Student: The site on this HK97 gp10 family phage protein mixes greasy methionines and leucines with charged side chains, mostly along helices. How does a binder cover the first kind while accommodating the second?

Target: MPNEVKGNLDGMFEKMAKALSRKQRISVNKAGMKPYKEEFTKNFKESFREGKGESILETLSEHATTGGRVELGFSKKGKKAYLARFHNDGWIPRNQYGGPYKYHPNRVGNEKGLDDSGLPMVPGKHFWEKTNSDASLKEKIRAREIRKYHQILDEKVKGG

Starting minibinder: DDERRTIDLGDGQSVTFSRRELDELEAEVERLARRDPRNAWRIRYRLSRFRRFRRRFRSGSMSAASGLAFAVAIADLAFLIAALR

Tutor: Each edit can be compared with the baseline, the best design so far. Every structure here, and every gain, loss or tie, is computed rather than measured.

Student: Binder L68, in helix 3, rests against target K156 and V157. Is the L68A variant predicted to be stronger or weaker than the baseline?

Tutor: Neither; it is about equivalent, so the baseline stays. Alanine only grazes target L153, K156 and V157, suggesting that leucine's packing is dispensable here.

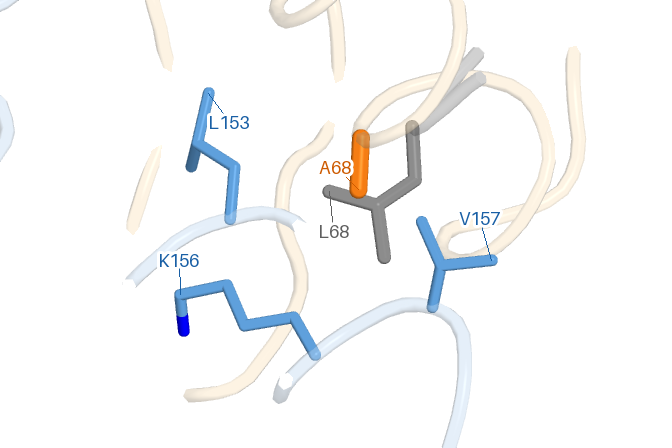
L68A beside target L153, K156 and V157, with the old side chain gray, the new one orange and target residues blue. Throughout, dashed lines are the polar contacts of just the one model drawn; some don't hold up in repeat predictions, and the text doesn't count them.

Student: Binder V15, in strand 2, touches target K15, while terminal R85 forms a salt bridge with target D10 and touches E139. Do V15K and R85M raise, lower or preserve predicted binding?

Tutor: They lower it sharply, leaving no reliable pose. Repulsion between the new lysine and target K15 is plausible, though neither edit is isolated.

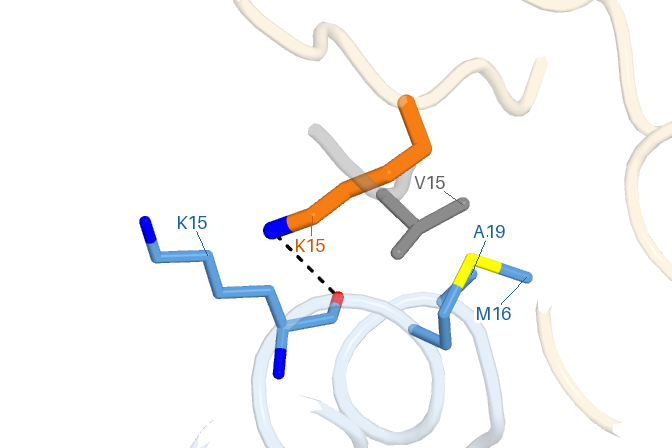
V15K beside target K15, M16 and A19.

Student: Would L68F, replacing that leucine against target K156 and V157, be expected to bind less well?

Tutor: Yes, less well. Its placement is uncertain, but a rigid ring may fit poorly where leucine and alanine are accepted.

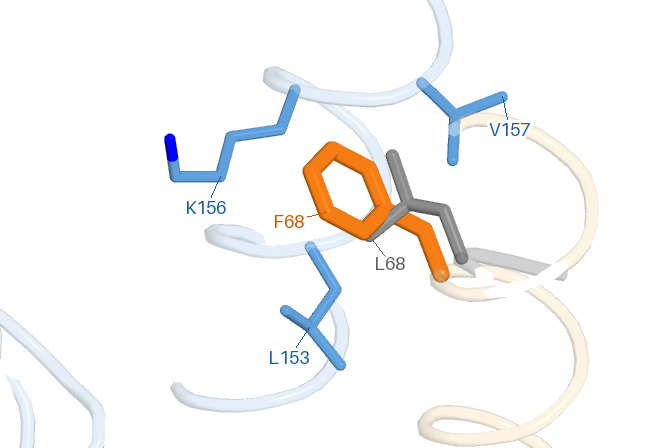
L68F beside target L153, K156 and V157.

Student: Binder Q13, in strand 2, hydrogen-bonds to target Q24 and K156. Is Q13R with L68A stronger or weaker?

Tutor: Weaker in the prediction, with no dependable structure. Since L68A alone is neutral, suspicion falls on arginine, which cannot accept hydrogen bonds as glutamine does and may repel target K156.

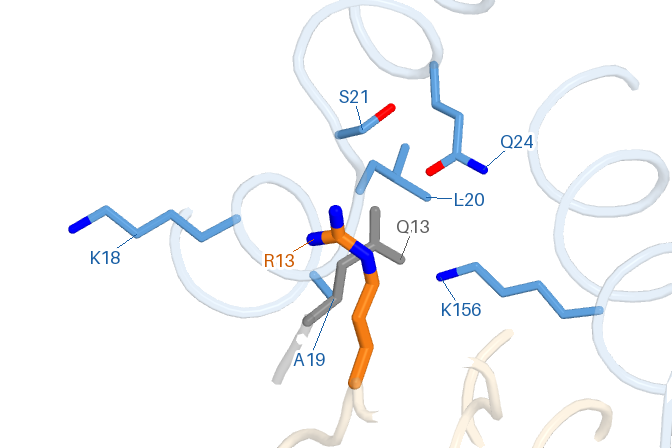
Q13R amid target residues including Q24 and K156.

Student: The binder's L9, in strand 1, grazes target A19, Y149, L153 and K156; its F79, in helix 3, lies against target I146 and R147. What do L9E and F79Y do to binding?

Tutor: They lower predicted binding, and the pose is unresolved. Both add polarity near greasy surfaces, where shedding water may be costly.

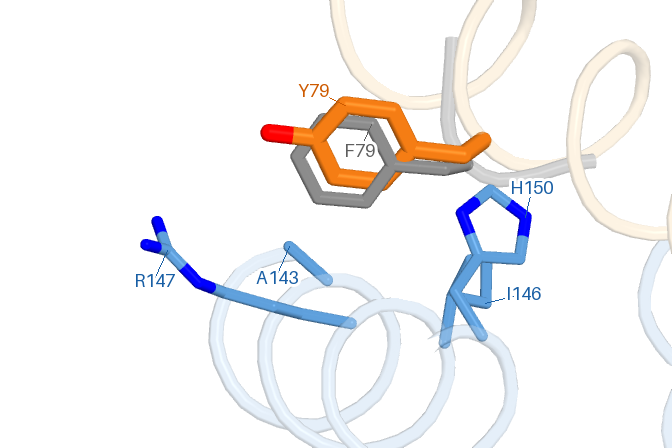
F79Y beside target A143, I146, R147 and H150.

Student: Would Q13D with A82Q bind less well? They replace the hydrogen-bonding glutamine and a helix 3 alanine touching target A143.

Tutor: Yes, the prediction is weaker, without trustworthy contacts. Aspartate may be too short to reach glutamine's partners, or position 82 may lack room.

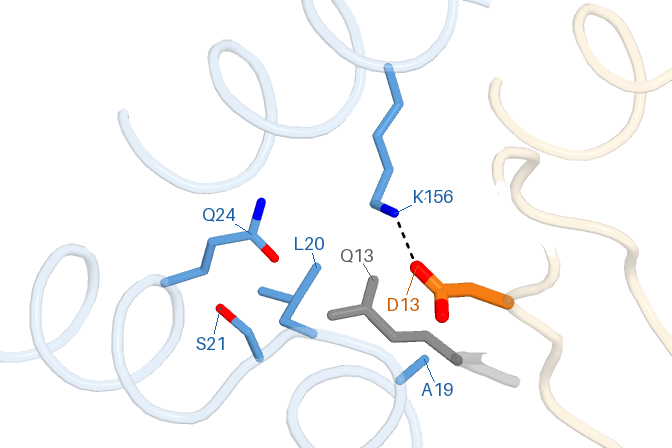
Q13D amid target residues including Q24 and K156.

Student: Binder E28, in helix 1, touches target L9. Is E28L stronger or weaker when combined with L68Y and R85Y, at the positions facing target V157 and D10?

Tutor: Weaker, as modelled, with no settled pose. Tyrosine at 68 may share phenylalanine's difficulty, but any of the three could contribute.

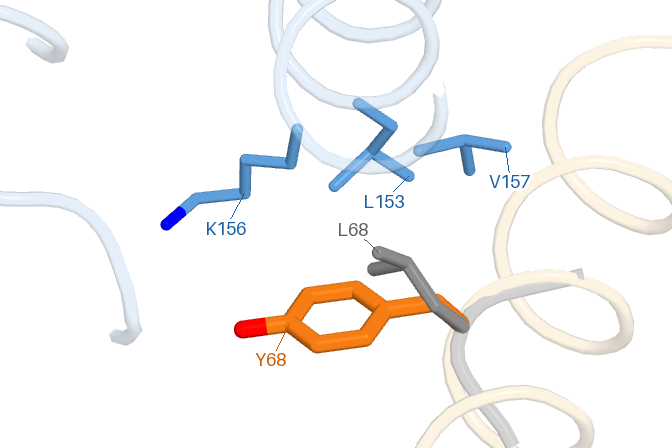
L68Y laid onto the earlier pose, beside target L153, K156 and V157.

Student: Binder F17, in strand 2, covers target M12 and M16. Binder E21, in helix 1, touches that M12 and pairs with target K15. Do F17H and E21S raise, lower or preserve binding?

Tutor: They lower computed binding. The geometry is uncertain; losing hydrophobic cover, a salt bridge or both could explain it.

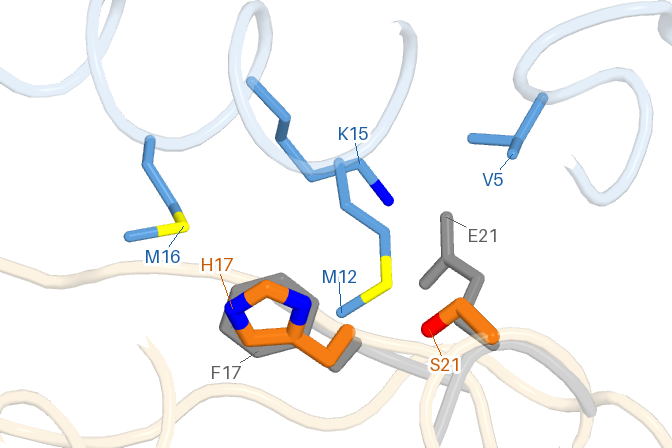
F17H and E21S laid onto the earlier pose, beside target V5, M12, K15 and M16.

Student: Would R85T alone, replacing the arginine paired with target D10, bind less well?

Tutor: No, it is predicted to bind about as well, so the starting design remains the baseline. Threonine hydrogen-bonds to target K6, perhaps offsetting the lost bridge.

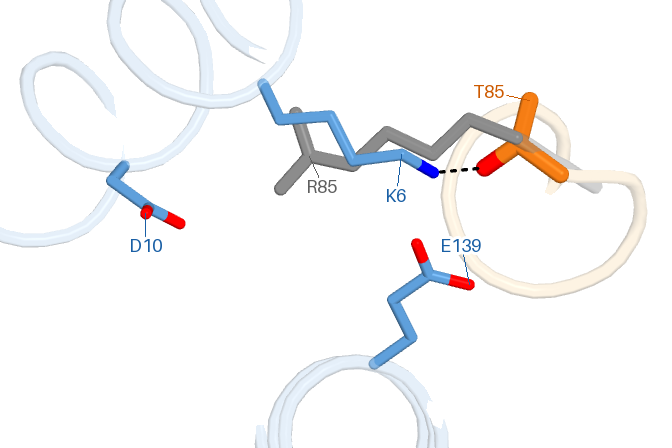
R85T beside target K6, D10 and E139.

Student: Q13S and E21Y replace the binder's polar partners for target Q24, K156 and K15. Stronger or weaker?

Tutor: Weaker by prediction, with no clear docking arrangement. Serine may not reach far enough, and tyrosine lacks glutamate's charge.

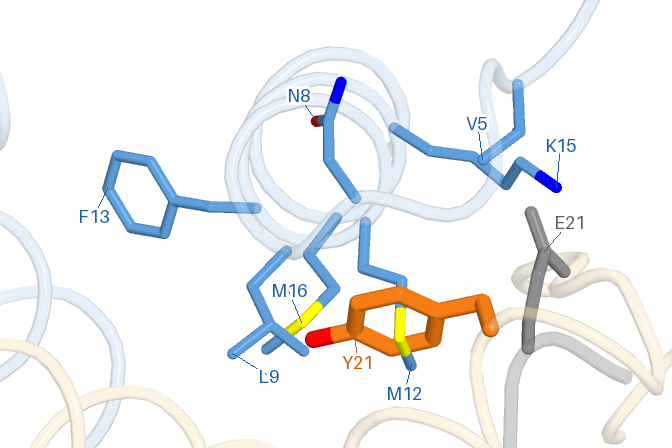
E21Y laid onto the earlier pose, near target residues including M12 and K15.

Student: Binder Y45, in helix 2, has no consistent target contact. How does Y45R affect binding?

Tutor: It raises predicted binding and becomes the baseline. Arginine makes no steady contact either, although binder D76 now lies against target H150. The contacts offer no direct explanation.

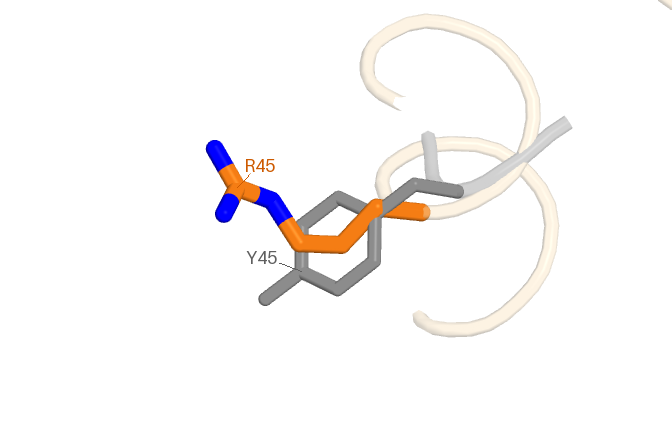
Y45R, with no target residue close enough to draw.

Student: Binder R20, in helix 1, brushes target N8. Would R20D bind less well when paired with L68A, trimming the leucine beside target K156 and V157?

Tutor: Yes, far less well in the model. The pose shifts: binder A68 meets target L153, and despite some new packing, binder Q13 loses target Q24 while binder A75 and D76 lose target H150. R20D is suspect, but L68A's neutral result comes from a different baseline.

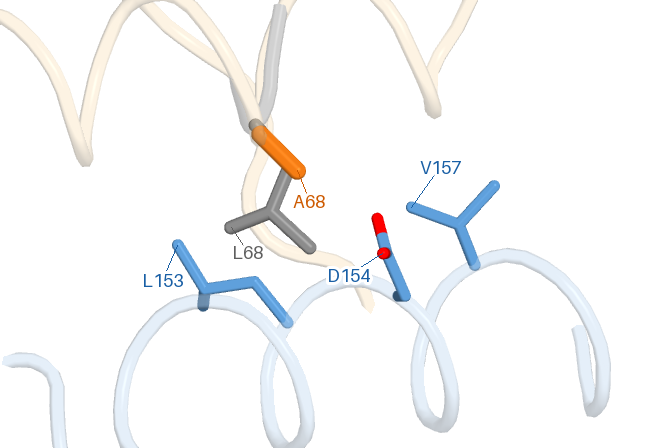
L68A beside target L153, D154 and V157, with the old binder laid onto the new pose.

Student: This round combines R4E, A71M and A78Y. Binder R4, in strand 1, sits near the like-charged target K15. In helix 3, A71 grazes target L153, and A78 touches target F13 and I146. Stronger or weaker?

Tutor: Stronger, as computed, and all three carry forward. Binder M71 reaches target M16, Y149 and L153. Binder Y78 contacts target L9, M12, F13, M16 and I146, and hydrogen-bonds to that leucine's backbone. Binder E4 has no steady contact, and A75 and D76 lose some packing. Fuller hydrophobic cover and reduced repulsion may both help, but the credit cannot be divided.

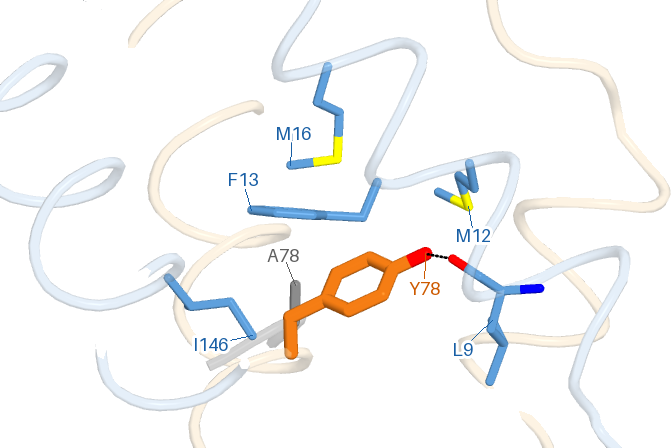
A78Y beside target L9, M12, F13, M16 and I146.

Student: Binder I74, in helix 3, touches target M16. Does I74L, with Y78M replacing that new tyrosine, raise, lower or preserve binding?

Tutor: The pair raises predicted binding and joins the baseline. Binder L74 meets target M12, while M78 keeps tyrosine's packing partners without its hydrogen bond. Nearby contacts rearrange, and binder A75 regains target H150. Flexible methionine may fit this greasy patch better, though leucine could be responsible.

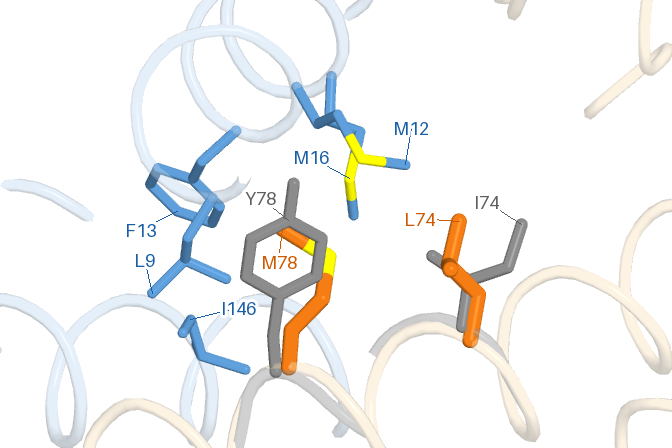
I74L and Y78M beside target L9, M12, F13, M16 and I146.

Student: Binder E24, in helix 1, skims target N8, and binder D76, in helix 3, now hydrogen-bonds to target H150. Would E24D with D76I bind less well?

Tutor: No, about as well by prediction, so neither is kept. Binder D24 touches target V5, and I76 rests against target H150, perhaps trading the hydrogen bond for comparable packing.

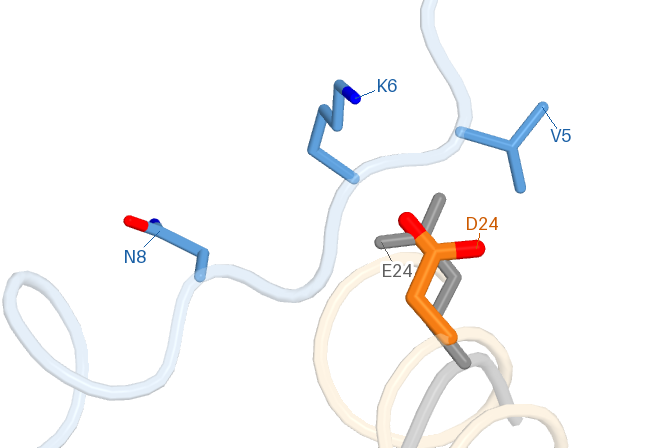
E24D beside target V5, K6 and N8.

Student: And D76E alone, lengthening that partner of target H150: stronger or weaker?

Tutor: Neither; modelled binding is about equivalent and the baseline stands. Glutamate also leans on the histidine, suggesting that the hydrogen bond is replaceable.

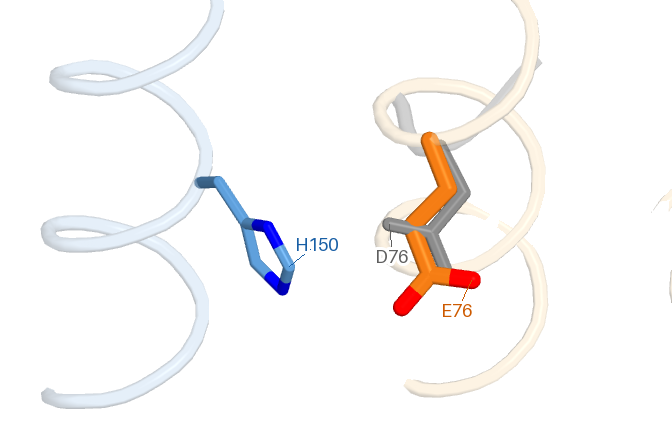
D76E beside target H150.

Student: Which design comes out best?

Tutor: The one carrying R4E, Y45R, A71M, I74L and A78M. It has a confidently modelled interface and is predicted to bind far better than the start.

Its sequence: DDEERTIDLGDGQSVTFSRRELDELEAEVERLARRDPRNAWRIRRRLSRFRRFRRRFRSGSMSAASGLAFMVALADLMFLIAALR

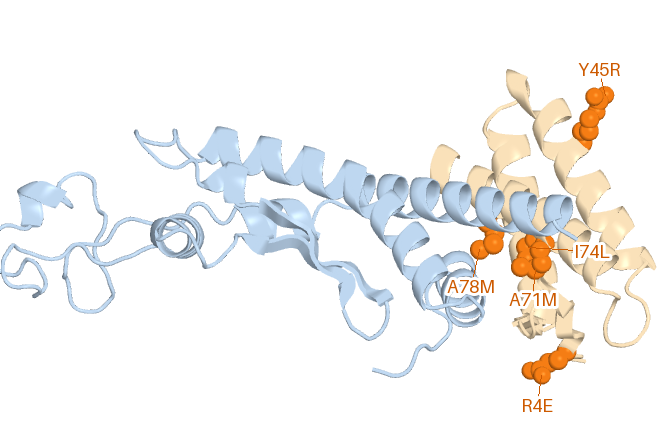
The final complex, with the target pale blue, the binder pale orange and side chains differing from the start as orange spheres.

Student: So what does this target want from a binder?

Tutor: The predictions favor hydrophobic cover centered on target M12 and M16, supplied by binder V15, F17, M71, L74 and M78, with F79 and a small A82 beside target A143. Around it, they favor keeping matched polar partners: binder Q13 for target Q24 and K156, and binder E21 for target K15. Binder D11 also pairs with target K156, though no edit tests it. Arginine is preferred at binder position 45 for unclear reasons, while 76 and 85 tolerate some variety.

They disfavor aromatic rings at binder position 68. Less certainly, because those edits come in combinations, they also disfavor aspartate at 20, positive charges facing the target's lysines, and added polarity in the greasy contacts.